# Changes to a nanobody against a LuxR family protein

The target is a LuxR family transcriptional regulatory protein from Nitrobacteraceae.

Target sequence: MNVQNHALTDRQQAVCDLLIQGLSNKEISERLGISHRTVEAHRVAVFRKYGVRNVVELVRILLSTKGEVHG

Starting nanobody, numbered sequentially along the chain: QVQLVETGGGLVQPGGSLRLSCTASGFPIDIGRMHWVRQAPGKGLEWLSSISGPYGFTSYADSVKGRFTISRDNAKNTLYLQMNSLQPDDTAVYFCARADLASDSDALAYWGQGTQVTVSS

Folding the sequences together gives this model.
């Protein structure tokens, strides 16, 4: 199965999605069933991909760069 | 526990339209990516489209851009694929799929049974 060309992996995307909803690392760990260490690794990868330092900057870039929410 | 069920396939004439549905249970579809994939007779799997996150960002394979639209209804936990301008080479079994978000792999681990789409004059 070929799922190439996404900027984030599916697992990183899931962490990104929960971060922008305001969940803490502990809440993300519980929601996804992964360790706090794994959450932090994915969080670092998400921030690096978007060149941001925190969730506020991440949300700002995602909303202003895309312009609209599809749902 | 995780379950995906596709419906909406059928026989349609060239140029026609179909809307596929994928109902998910055991997880919310707005966290992570959901994917549509198809397999034409005698061919390998072809990724078609994905939708991700609360904001619903979408992506499409070049082969379906402009003809297919992925969408979802989070309240019904249901994913859709609107397929327009169908041609005989769109004939395939269509699957919805996702990764196991708790695993150490990005492979698509959960699949529906598939729904047959046949485009024939």
């Amino acid at each position: 199965m070929n799922v190439q060309n996404h900027a984030l992996t599916d697992r990183q995307q899931a962490v990104c999605d929960l971060l922008i909803q305001g969940l803490s690392n502990k809440e993300i760990s519980e929601r996804l069933g992964i360790s706090h260490r794994t959450v932090e690794a994915h969080r670092v990868a998400v921030f690096r991909k978007y060149g941001v330092r925190n969730v506020v900057e991440l949300v700002r870039i995602l909303l202003s760069t895309k312009g609209e929410v599809h749902g | 526990q995780v379950q995906l069920v596709e419906t909406g396939g059928g026989l349609v004439q060239p140029g026609g339209s179909l809307r596929l549905s994928c109902t998910a249970s055991g997880f919310p579809i707005d966290i992570g990516r959901m994917h549509w994939v198809r397999q034409a007779p005698g061919k390998g799997l072809e990724w078609l489209s994905s939708i991700s996150g609360p904001y619903g960002f979408t992506s499409y394979a070049d082969s379906v851009k402009g003809r297919f639209t992925i969408s979802r209804d989070n309240a019904k936990n249901t994913l859709y694929l609107q397929m327009n301008s169908l041609q005989p080479d769109d004939t395939a079994v269509y699957f919805c799929a996702r990764a196991d978000l708790a695993s150490d792999s990005d492979a698509l681990a959960y699949w529906g049974q598939g729904t047959q789409v046949t485009v024939s004059s």

All structures and binding outcomes here are computed predictions, not measurements.

1. Leu101Phe, in CDR3, improves predicted target engagement over the starting design. The leucine lies against target Arg11 and Ala14, and the phenylalanine keeps both while reaching target Leu32, probably covering this nonpolar patch more fully. Binder Asp106 also gains a hydrogen bond to the backbone of target Arg11. This candidate becomes the current lead.

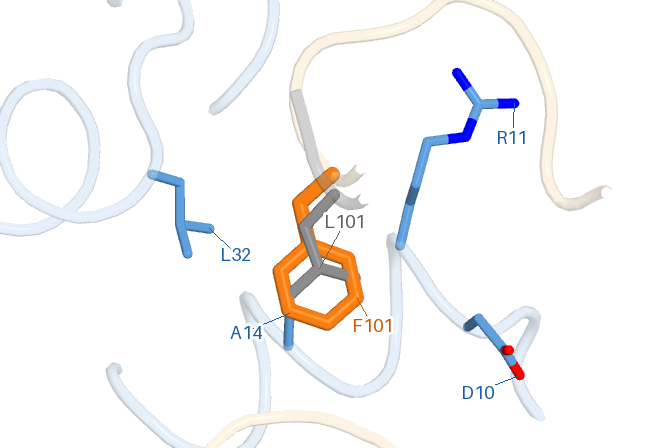
Leu101Phe beside target Asp10, Arg11, Ala14 and Leu32, with the old side chain gray, the new one orange and target residues blue. These views use one predicted model apiece and draw its polar contacts as dashes; the discussion ignores those that don't recur across predictions.

2. Introducing Phe57Thr, Ala99Arg and Ser105Tyr greatly decreases predicted affinity, so the lead stands. Arg99 forms a salt bridge with target Asp10, and the Tyr105 backbone bonds to target Arg11. However, Thr57 only grazes target Lys66, where the ring had rested, and binder Arg33 and Pro54 let go of target Gln13 and Asp17, respectively. These losses apparently outweigh the new polar contacts.

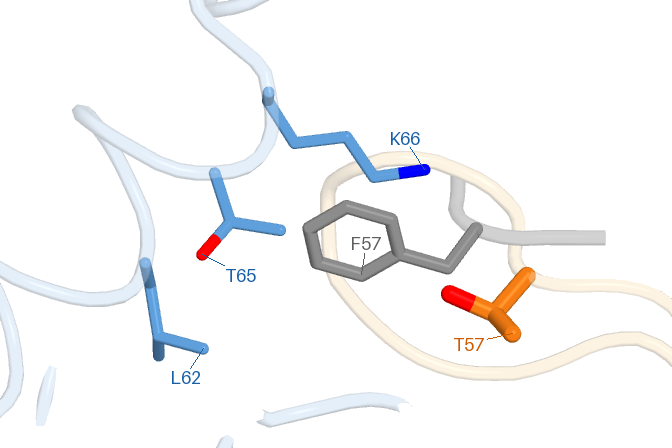
Phe57Thr with target Leu62, Thr65 and Lys66.

3. Relative to the current lead, Tyr55Phe in CDR2 leaves the modelled interaction about as strong, and is not kept. Either ring sits against target Ile20, Leu62 and Leu63, while a backbone hydrogen bond to target Lys66 gives way to packing. The hydroxyl seems dispensable on this hydrophobic surface.

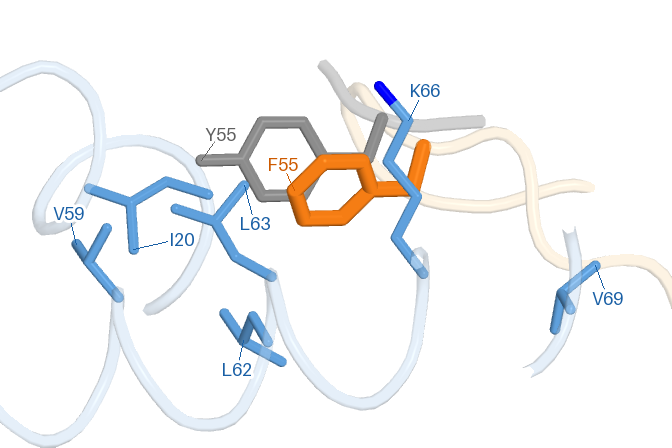
Tyr55Phe among target Ile20, Leu62, Leu63 and Lys66.

4. Together, Pro28Thr, Tyr55Phe and Gly56Leu improve predicted engagement, and all are carried forward. Phe55 packs as in the previous candidate, and binder positions 28 and 56 have no lasting target contact before or after. Since Tyr55Phe alone made little difference, the other changes may help through loop shape, but the contacts do not explain the gain.

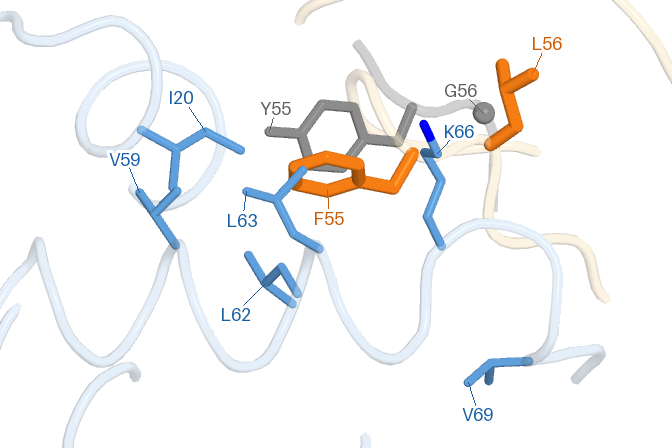
Tyr55Phe and Gly56Leu with target Ile20, Leu62, Leu63 and Lys66.

5. Putting Ile31Thr, Arg33Ser and Ser52Asn into the binder sharply lowers expected affinity, and the candidate cannot be placed reliably on the target. In the lead, Ile31 covers target Ala14 and Leu18, Ser52 meets target Gln13, and Arg33 bonds to target Asp10, Gln13 and the Leu8 backbone. Serine lacks arginine's reach and charge, a plausible cause that these combined changes cannot isolate.

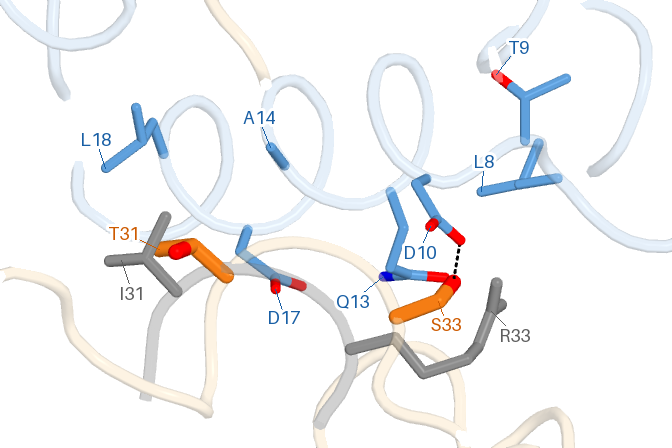
Arg33Ser and Ile31Thr with target Leu8, Asp10, Gln13, Ala14 and Leu18.

6. Compared with the current lead, Ile31Val in CDR1 makes little difference to predicted binding. Valine still reaches target Ala14 and Leu18, so a slightly smaller branched hydrophobe appears sufficient. The lead retains Ile31.

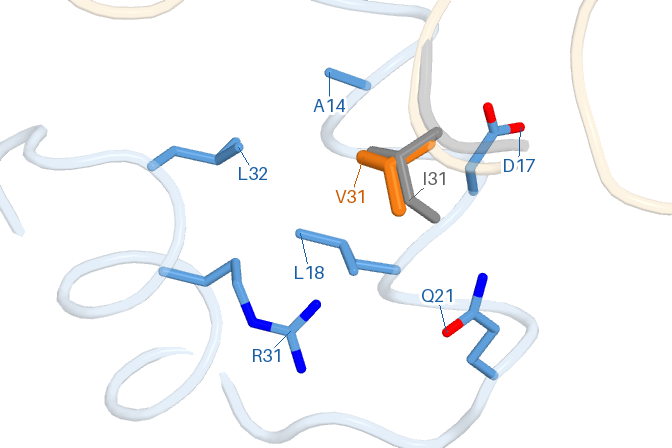
Ile31Val beside target Ala14 and Leu18.

7. The effect of Ser52Thr, Pro54Tyr and Thr58Pro, all in CDR2, is better predicted engagement, making this the current lead. Thr52 stays against target Gln13, Tyr54 adds target Gln21 to the proline's contacts with Asp17 and Ile20, and Pro58 has no persistent partner. Binder Arg33 and Ser50 also pick up target His6. The broad tyrosine ring may contribute, though no change is tested alone.

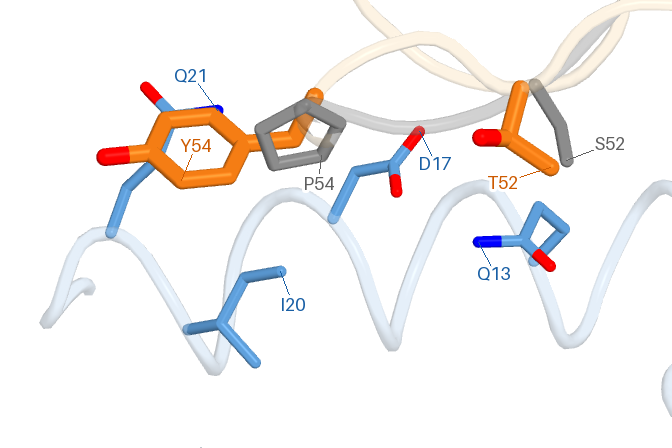
Pro54Tyr and Ser52Thr with target Gln13, Asp17, Ile20 and Gln21.

8. Introducing Thr52Asp, Phe57Asn and Ser105Thr decreases computed affinity, and none is kept. Binder positions 52 and 105 hold their contacts with target Gln13 and Arg11, but Asn57 loses target Thr65 and retains only Lys66. The cost could lie in the missing ring or in bringing a charge into the interface at position 52.

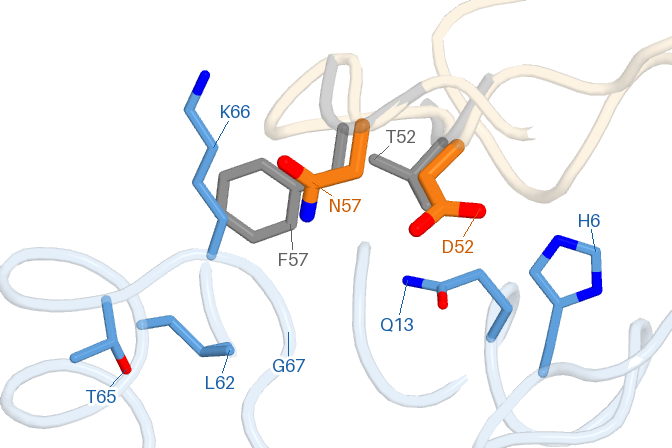
Phe57Asn and Thr52Asp with target Gln13, Thr65 and Lys66.

9. Relative to the current lead, Ala99Asp, Asp104Tyr and Ser105Asp make the predicted interaction much weaker. Where alanine simply rested on target Asp10, Asp99 brings like charges together, probably a penalty despite its new salt bridge to target Arg11. Binder positions 104 and 105 keep their backbone bonds to that arginine, but Asp106 loses its hold on target Thr9 and the Arg11 backbone.

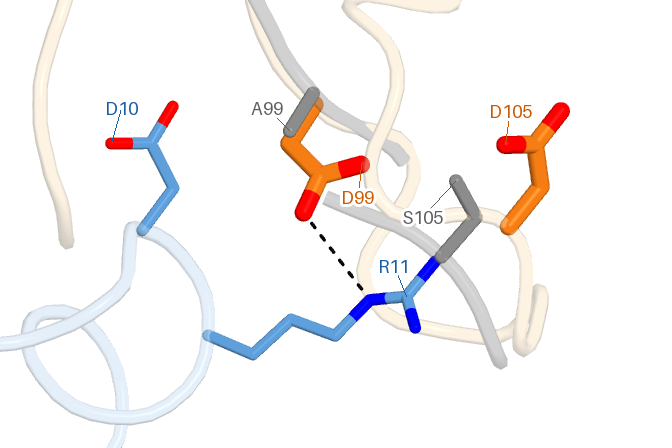
Ala99Asp and Ser105Asp with target Asp10 and Arg11.

10. On its own, Thr52Leu greatly reduces modelled engagement. Leucine still contacts target Gln13, but neighbouring binder Gly53 loses its backbone hydrogen bond to target Asp17, and Phe57 comes off target Lys66. The larger side chain seems to prevent CDR2 from seating closely, and the lead keeps Thr52.

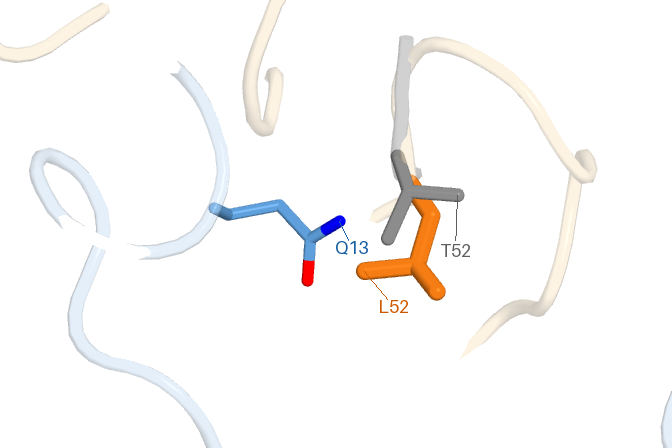
Thr52Leu beside target Gln13.

11. Bringing Ile31Gln, Arg33Leu and Phe101Leu into the binder causes a large fall in predicted affinity. Leu33 touches target Asp10 and Gln13 but cannot supply arginine's salt bridge or hydrogen bonds. Gln31 trades target Ala14 for target Arg31, while Leu101 keeps the ring's partners but reverses an earlier gain. Losing the polar network probably accounts for part of the drop.

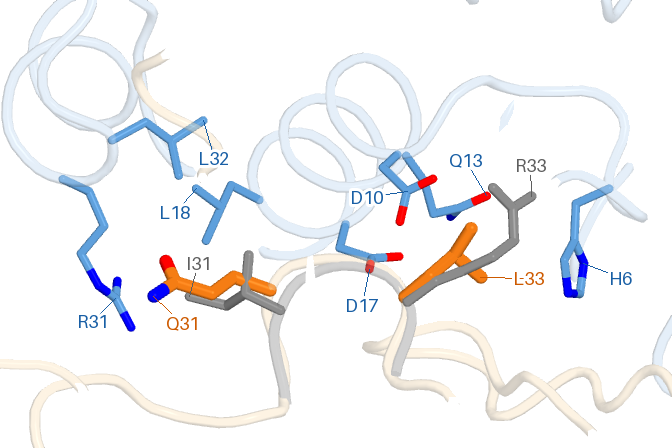
Arg33Leu and Ile31Gln with target His6, Asp10, Gln13, Leu18 and Arg31.

12. Against the current lead, Gly53Lys makes the computed interaction far weaker. The glycine's backbone bond to target Asp17 disappears, and lysine merely brushes target Gln21. The nanobody shifts, losing contacts with target His6 and Lys66. Although lysine might have paired with the aspartate, there appears to be too little room for it.

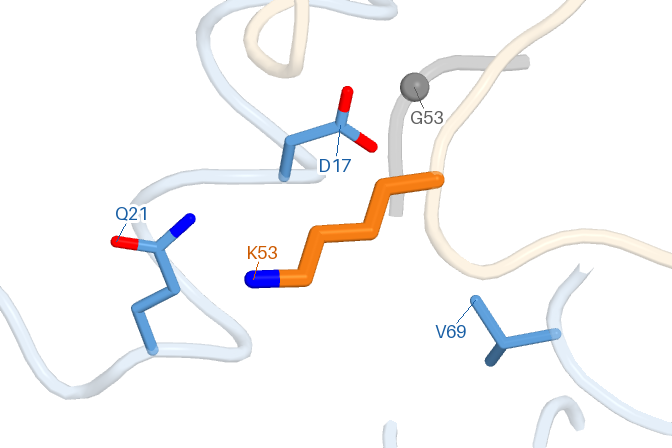
Gly53Lys with target Asp17, Gln21 and Val69.

13. With Arg33Ala, Phe55Ile and Phe57Tyr, predicted engagement falls far below the lead's. Alanine gives up the arginine's bonds to target His6, Leu8, Asp10 and Gln13. Ile55 holds the hydrophobic patch but loses target Lys66, which Tyr57 now scarcely reaches. Removing Arg33 is again a likely cause, though reduced CDR2 packing may share the blame.

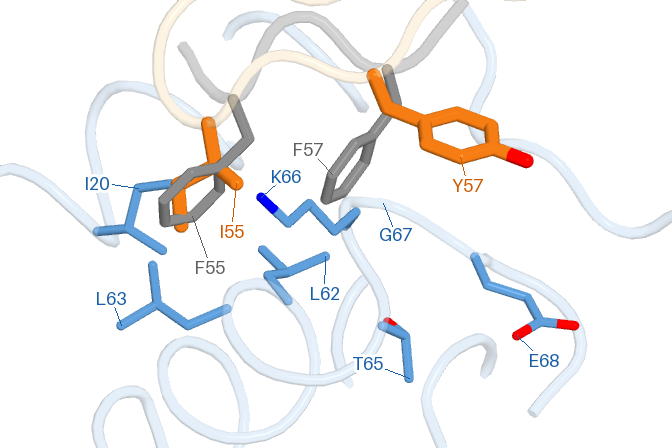
Phe55Ile and Phe57Tyr with target Ile20, Leu62, Leu63, Thr65 and Lys66.

14. Introducing Ser59Val, Ser103Arg and Asp104Arg lowers expected affinity, so the lead stays. Val59 finds target Asn5, and both new arginines preserve backbone bonds to target Arg11. That target residue nevertheless loses its bond to binder Ser105 and its packing with Asp106, suggesting that added positive charge unsettles the loop around it.

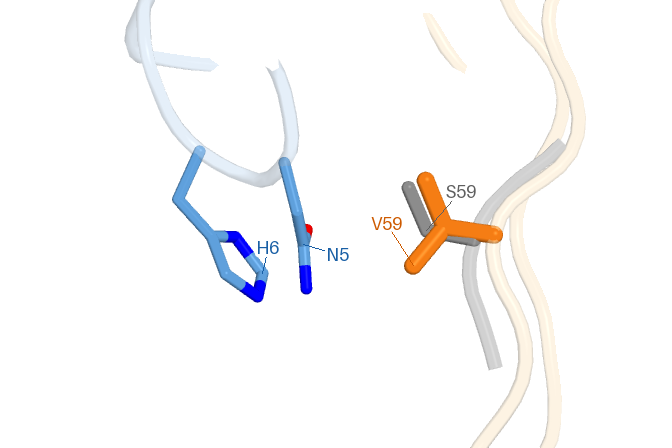
Ser59Val beside target Asn5 and His6.

15. Relative to the current lead, Gly32Ala, Ala99His and Asp104Trp weaken predicted binding greatly, and no dependable bound arrangement emerges. In the lead, the Gly32 and Asp104 backbones bond to target Asp17 and Arg11, respectively, and Ala99 abuts target Asp10. Every change adds bulk, so crowding is plausible, but there are no reliable new contacts to confirm it.

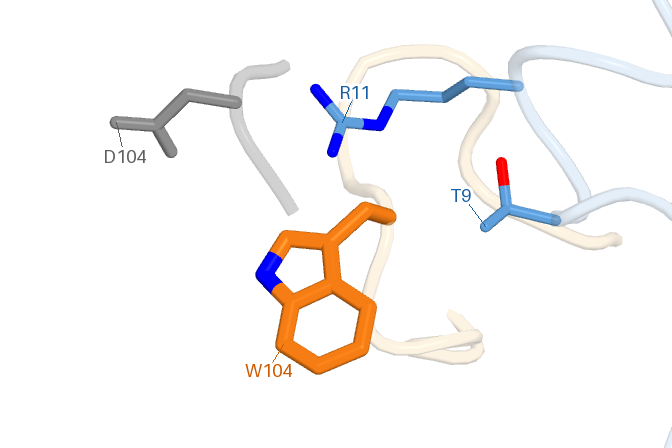
Asp104Trp, laid onto the current lead's pose, with target Thr9 and Arg11.

16. The combined effect of Thr52Ser, Phe57Glu and Asp106Lys is much poorer predicted engagement. Glu57 leaves target Thr65 and Lys66, and Lys106 abandons target Thr9 and the salt bridge to Arg11, as one would expect from reversing the charge. Binder Asp104 forms its own salt bridge to that arginine, apparently without making up the loss.

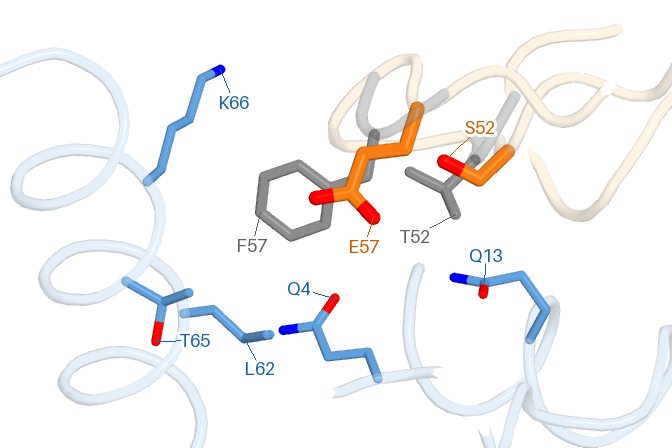
Phe57Glu and Thr52Ser with target Gln4, Gln13, Thr65 and Lys66.

17. Introducing Asp104Ser leaves predicted affinity essentially unchanged, and the lead keeps Asp104. Both residues bond to target Arg11 through the backbone, which may explain the tolerance, although neighbouring binder Ser105 loses its equivalent bond.

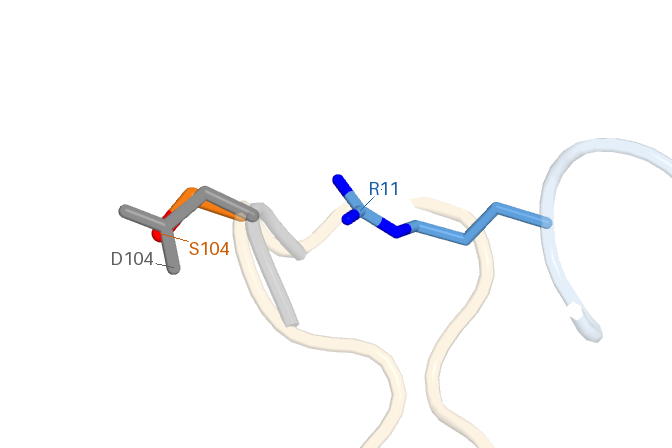
Asp104Ser beside target Arg11.

The best design overall is candidate 7, carrying Pro28Thr, Ser52Thr, Pro54Tyr, Tyr55Phe, Gly56Leu, Thr58Pro and Leu101Phe. Its predicted binding is far better than the starting design's, with moderate confidence in the modelled interface.

Final sequence: QVQLVETGGGLVQPGGSLRLSCTASGFTIDIGRMHWVRQAPGKGLEWLSSITGYFLFPSYADSVKGRFTISRDNAKNTLYLQMNSLQPDDTAVYFCARADFASDSDALAYWGQGTQVTVSS

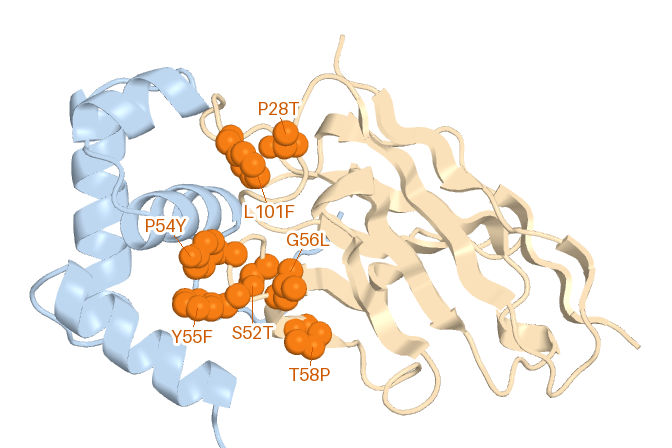
The final complex, with the target pale blue, the binder pale orange and side chains that differ from the start as orange spheres.

For this target, the predictions favor a polar core with hydrophobic packing around it. Binder Arg33 ties together target His6, Leu8, Asp10 and Gln13, supported by binder His35 and Ser50. In CDR3, an acidic Asp106 and the backbone of residues 103 to 105 hold target Arg11.

Around that core, the favored side chains are mostly aromatic: Phe101 reaching target Leu32, Tyr54 over target Ile20 and Gln21, phenylalanine or tyrosine at 55 against target Leu62 and Leu63, and Phe57 along target Thr65 and Lys66. Of these, only Phe101 shows a gain in isolation. Isoleucine or valine suits binder position 31. Small residues are preferred where the binder approaches closely, with glycines at 32 and 53 facing target Asp17, threonine or serine at 52, and alanine at 99.

The predictions argue most directly against leucine at 52 and lysine at 53. On the less certain evidence of combined changes, they also discourage replacing Arg33 or Phe57, placing an acid beside target Asp10, and adding positive charge around target Arg11.